Editing a minibinder against a bacterial cytotoxin

Our target was a bacterial cytotoxin, or possibly one domain of it, with this sequence: MPQKFRLLTTGRFERQAIKLPAAIYQQLTRRLQLLETNPRHPSLQTHEVKHAAGDYAGKIFEAYINKQYRFTWEYGPGSGEITLRNTDNHDDCLKKP

We started from this minibinder: DAKKSFEKLKKFIKKVLKGDLTFDSMYEVFREAADFFEKYFGEDPYSSLGSLQFYFLTNFDSFSKEEKRKFLEKYLKKVVKKYEELQ

All the structures and binding effects here were predicted from computer models of the interface, and none was measured.

The first round was Y46→K, in the binder's third helix, and after this edit the predicted affinity for the target was about the same. An aromatic ring gave way to a flexible, positively charged chain. Neither version could be placed on the target with confidence, so we had no trustworthy contacts to compare. The starting design remained the current lead.

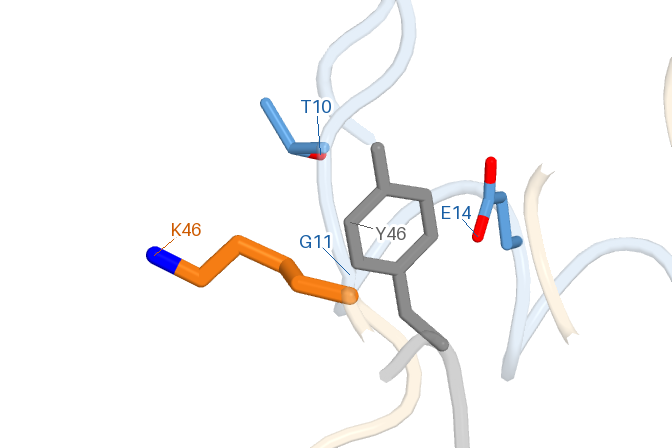
Y46→K near target T10, G11 and E14, with the old binder laid onto the new pose, the old side chain in gray, the new one in orange and target residues in blue. The close-ups each come from a single predicted structure, whose polar contacts are dashed; the text counts only contacts that most of the models share.

Next came R31→L, in the second helix, and binding-wise this variant was predicted to be impaired. Leucine has neither arginine's charge nor its hydrogen-bond donors. That may have mattered, but the docking was uncertain before and after, so we couldn't tie the loss to any contact. R31 stayed.

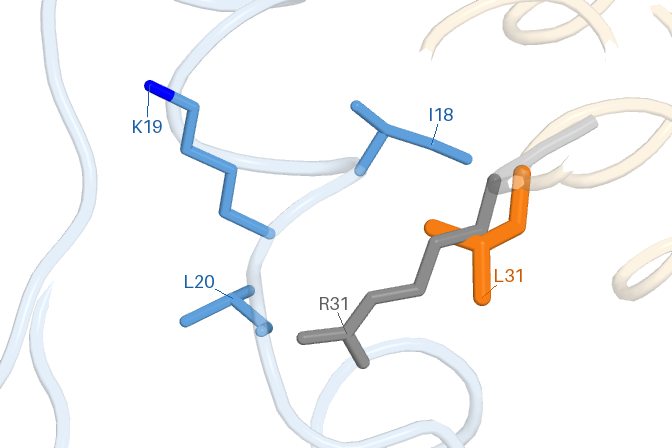
R31→L, with target residues I18, K19 and L20.

The modeled complex suggested that F23→T, also in the second helix, loosened binding relative to the current lead. Threonine is small and polar, and offers far less surface to bury than a phenyl ring. Again there was no reliable binding mode to check that idea against, and the edit was dropped.

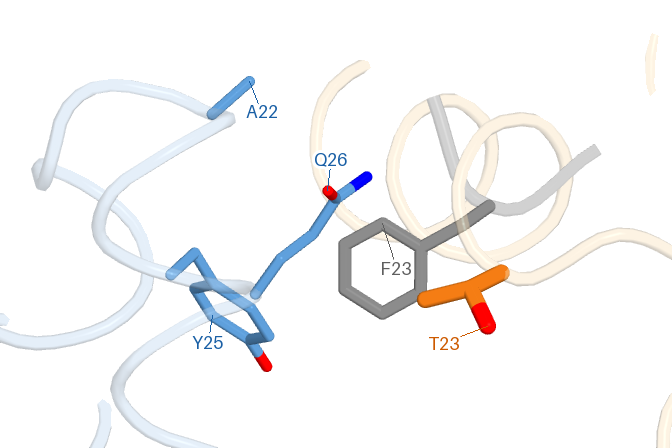
F23→T, with target residues A22, Y25 and Q26.

Then we had the binder carrying L57→K, which underperformed the current lead in predicted binding. This put a charge at a hydrophobic position in the third helix, which would be costly if the position were buried. With both placements uncertain, that was only a guess. We kept the leucine.

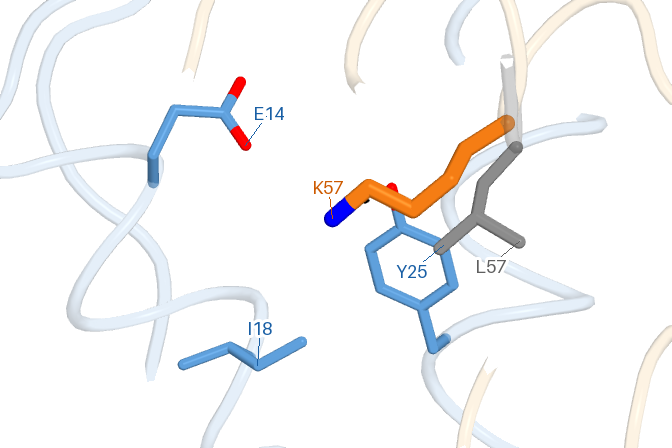
L57→K, with target residues E14, I18 and Y25.

After Y27→V, in the second helix, the predicted affinity was higher. For the first time the binder settled into a credible position, with V27 resting against the target's I18 and Y25. Valine is compact and nonpolar, a reasonable partner for an isoleucine and an aromatic ring. Perhaps the tyrosine had been too bulky to let the helices approach, though we had no dependable picture of it. This variant became the current lead, and we now had an interface to reason from.

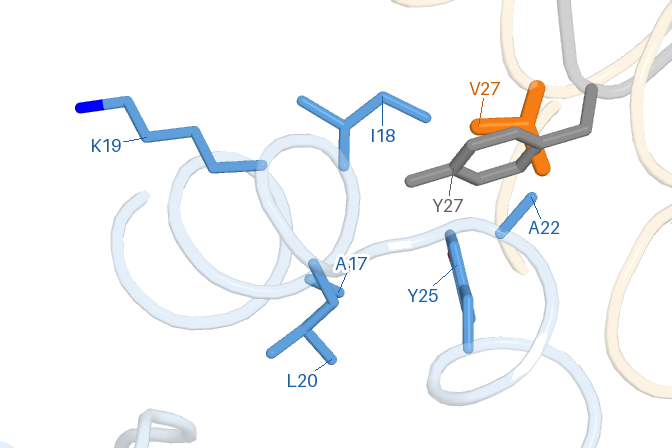
Y27→V, with target residues A17, I18, K19, L20, A22 and Y25.

The next round brought F30→E, and the variant's computed binding was severely impaired. F30 sat about a turn along from V27 and leaned on the same target residue, I18. With glutamate there, the model no longer found a convincing way to dock the binder. The likely lesson is that the hydrocarbon side chain of I18 needs a nonpolar cover, since a carboxylate beside it would give up water and get little back. F30 stayed.

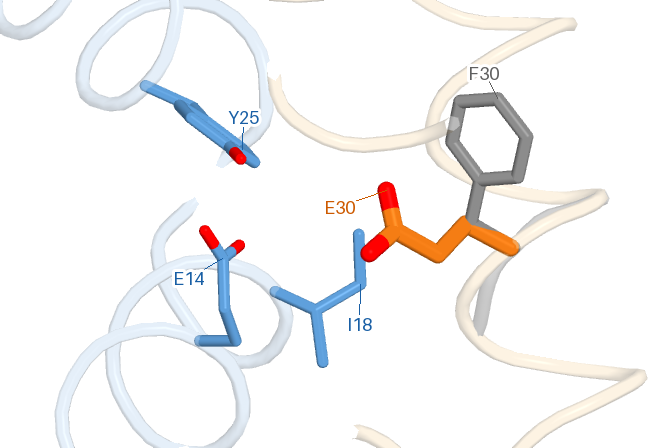
F30→E, with the variant laid onto the earlier design's pose and target residues E14, I18 and Y25.

The modeling suggested that F23→Y loosened binding sharply. In the current lead, F23 lay against the target's Y25 and Q26; with tyrosine, the whole placement became uncertain. Notice how little changed chemically, just a hydroxyl at the tip of the ring. It may have lacked room or a hydrogen-bond partner, though the contacts couldn't tell us which. We kept the phenylalanine.

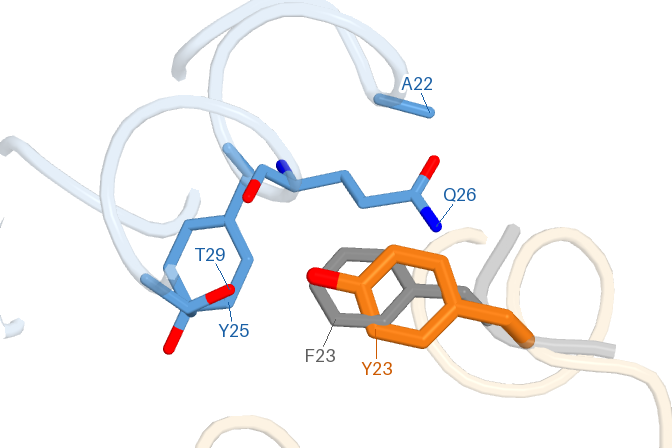
F23→Y, with target residues A22, Y25, Q26 and T29.

The binder carrying R31→I fell far short of the current lead in predicted binding. R31 had been touching the target's I18 and hydrogen-bonding to the backbone of I18 and L20, where the target's helix gives way to a loop. The isoleucine variant had no dependable binding mode. Backbone carbonyls at the end of a helix welcome donors and positive charge, and isoleucine, like leucine earlier, supplies neither. That plausibly accounts for both losses, and R31 stayed.

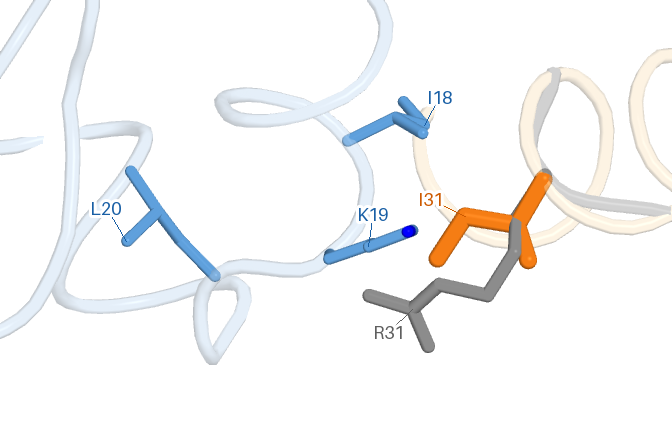
R31→I, with the variant laid onto the earlier design's pose and target residues I18, K19 and L20.

After R31→K, the predicted affinity was about the same. Lysine kept the contact with the target's I18 but made neither of the backbone hydrogen bonds. So we had to refine our explanation, because those particular bonds were apparently dispensable. What arginine and lysine share, and leucine and isoleucine lack, is a long, flexible chain ending in a positive charge. With nothing gained, the current lead kept arginine.

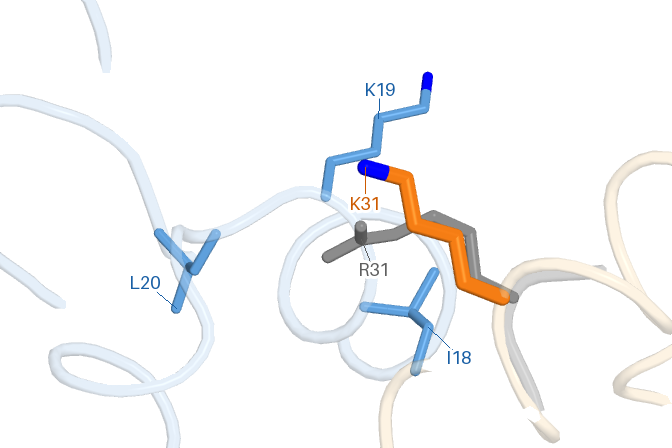
R31→K, with target residues I18, K19 and L20.

Binding-wise, Q53→T, in the third helix, left the prediction essentially unchanged. Q53 had formed a hydrogen bond with the target's E14, whereas the shorter threonine only grazed that residue. Evidently this bond wasn't worth much by itself, perhaps because water can satisfy such polar groups nearly as well. The edit was not carried forward.

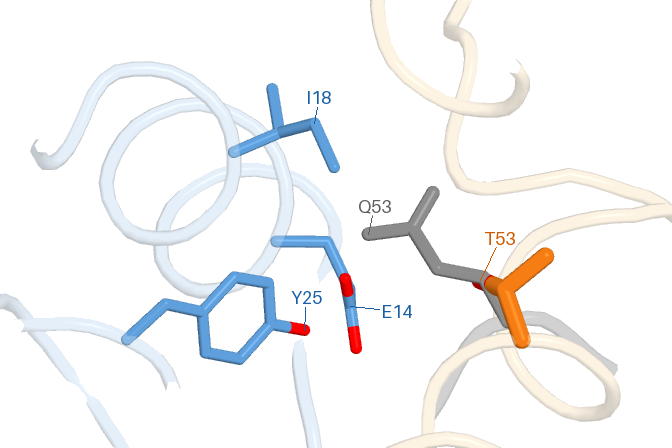
Q53→T, with target residues E14, I18 and Y25.

The modeled complex suggested that Q53→Y greatly weakened binding. The glutamine's link to the target's E14 disappeared, along with any confidence in the docking. Since threonine had given up that same bond harmlessly, size was the more likely culprit: a large, rigid ring may not fit between the two proteins here. Q53 stayed.

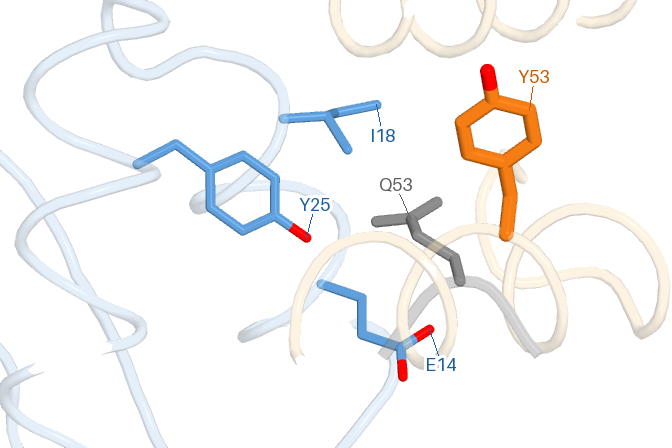
Q53→Y, with target residues E14, I18 and Y25.

Then came the binder with F23→S, which was predicted to perform far worse than the current lead. Serine is too small to replace the ring's contact with the target's Y25 and Q26, and the variant had no settled position on the target. This echoed the threonine result and suggested that the site needed substantial nonpolar surface. We discarded it.

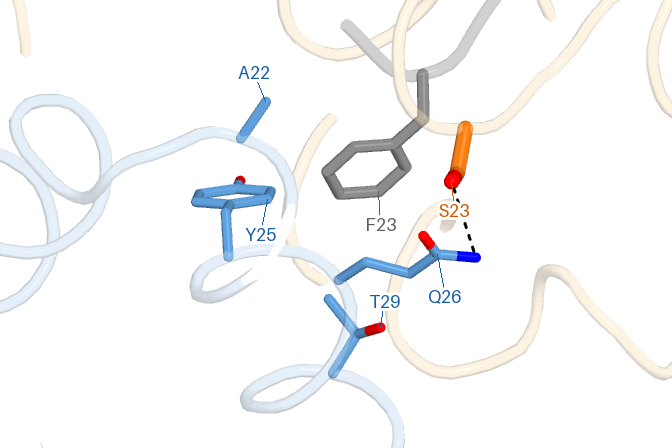
F23→S, with target residues A22, Y25, Q26 and T29.

After F23→L, the predicted affinity was much lower. Leucine is hydrophobic and fairly large, yet the well-defined arrangement against the target's Y25 and Q26 was lost here too. So hydrophobicity alone wasn't enough. Taking threonine, tyrosine, serine and leucine together, the best inference was that this site favored a flat aromatic ring with an unsubstituted tip. F23 stayed.

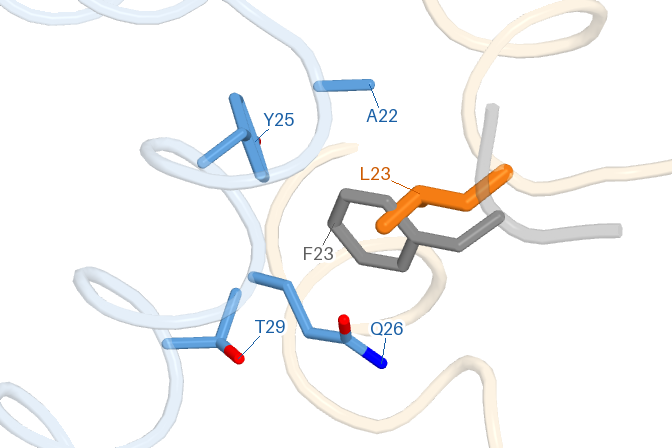
F23→L, with target residues A22, Y25, Q26 and T29.

With Y46→F, computed binding was about unchanged. Y46 had lain against the target's G11, E14 and R15; phenylalanine kept E14 and R15 and lost touch with G11. The hydroxyl therefore seemed to contribute little. Lysine had also been neutral here, though in a design whose docking was uncertain, so this looked like a forgiving position. The current lead stayed as it was.

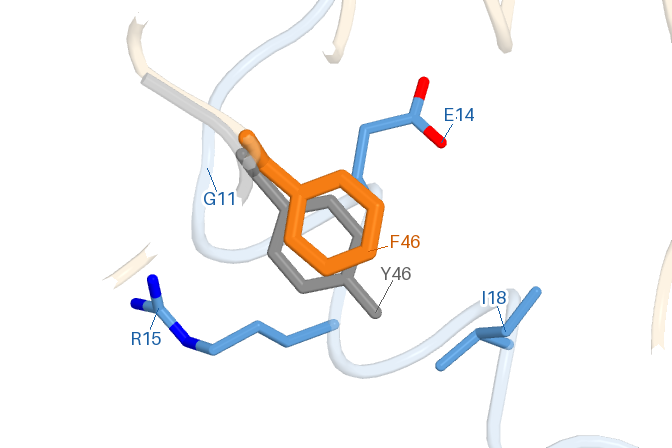
Y46→F, with target residues G11, E14, R15 and I18.

The model suggested that S51→Y, in the third helix, tightened binding substantially. The serine had made no consistent contact, while the tyrosine reached the target's T9. And the effects spread. The binder's Q53 gained hydrogen bonds to the target's Y25 and the backbone of E14, and came up against I18. Meanwhile the binder's D44 lost its salt bridge to target R15, its Y46 left E14, and its F54 left L32. I'd read this as the larger side chain reseating the third helix, so the gain needn't have come from T9 alone. This became the current lead, now carrying V27 and Y51.

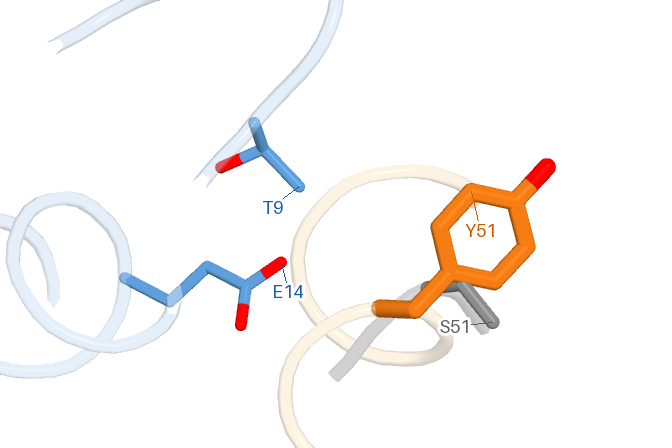
S51→Y, with target residues T9 and E14.

The binder carrying V27→H outperformed the current lead in predicted binding. Valine had by then been touching the target's I18 and A22. Histidine kept both, added Y25, and hydrogen-bonded to the backbone of I18 and L20. The binder's R31 gave up its bonds to those same backbone groups and moved against target K19, while the binder's F54 traded target E14 for F13 and L32. Histidine probably suited this spot because its ring can both pack and hydrogen-bond, while being smaller than the original tyrosine. This variant, with H27 and Y51, became the current lead.

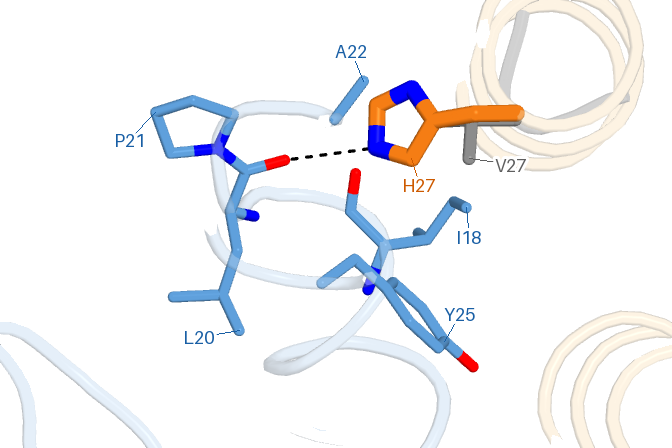
V27→H, with target residues I18, L20, P21, A22 and Y25.

After A34→F, in the second helix, the predicted affinity was about the same. Alanine had only brushed the target's I18, whereas phenylalanine spread across R15, I18 and K19. Elsewhere, the binder's Y51 regained a contact with target T9 that had lapsed, and its T58 met target T29. But H27 lost its hydrogen bond to the I18 backbone. The gains and the loss may have canceled; in any case, a broader interface didn't mean better predicted binding. A34 stayed.

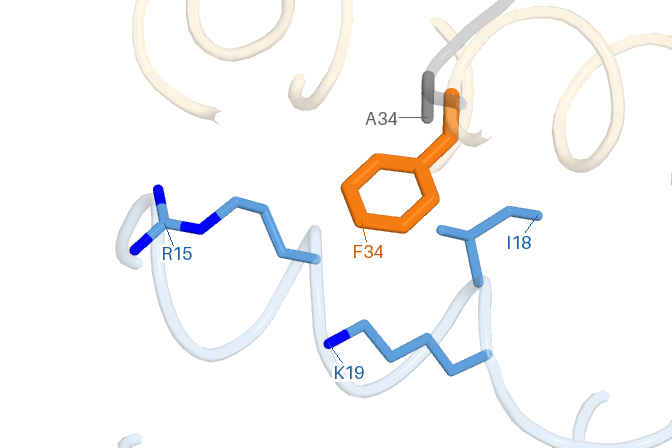
A34→F, with target residues R15, I18 and K19.

The best design overall thus differed from the start by Y27→H + S51→Y, with the histidine reached by way of valine. It had a confidently modeled interface and far better predicted binding than the starting design. Here is its sequence: DAKKSFEKLKKFIKKVLKGDLTFDSMHEVFREAADFFEKYFGEDPYSSLGYLQFYFLTNFDSFSKEEKRKFLEKYLKKVVKKYEELQ

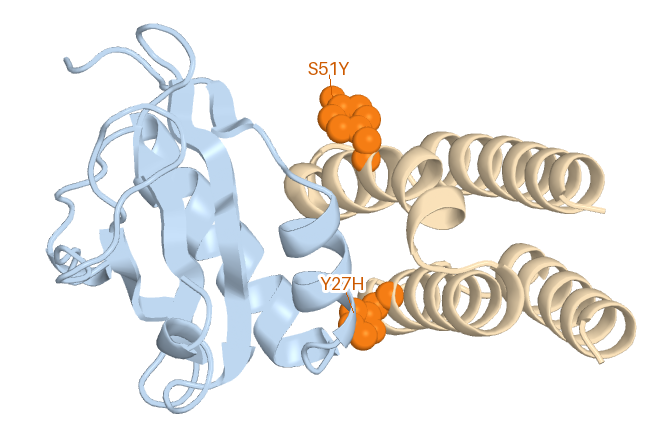
The whole final complex, with the target in pale blue, the binder in pale orange and the side chains that differ from the start as orange spheres.

So what does this target want? The predictions favored a binder that gathers around the target's I18 and Y25. On the binder's second helix, that meant phenylalanine at 23 against Y25 and Q26, and a nonpolar ring at 30 over I18. Position 27 did best with histidine, which combined packing with hydrogen bonds to the backbone of I18 and L20. Position 31 favored a long, positively charged side chain; in the final model, arginine lay along I18 and K19 and bonded to the K19 backbone.

On the third helix, the predictions favored tyrosine over serine at 51, although its contact with target T9 came and went, and the final model showed its backbone bonding to target E14. Position 53 suited a modest polar side chain, with glutamine ultimately linking the target's E14, I18 and Y25. The binder's L57 rested on Y25, its F54 sat against a largely nonpolar patch of T9, F13, L32 and L84, and its E43 formed a salt bridge with R15. Those last two binder positions were never edited, so their importance is inferred from the model alone.

The predictions argued against threonine, serine, leucine or even tyrosine at binder position 23, and against a return to tyrosine at 27. They also disfavored a negative charge at 30, branched hydrophobic residues at 31, a bulky ring at 53 and lysine at 57. The edits at 34 and 46 made little predicted difference.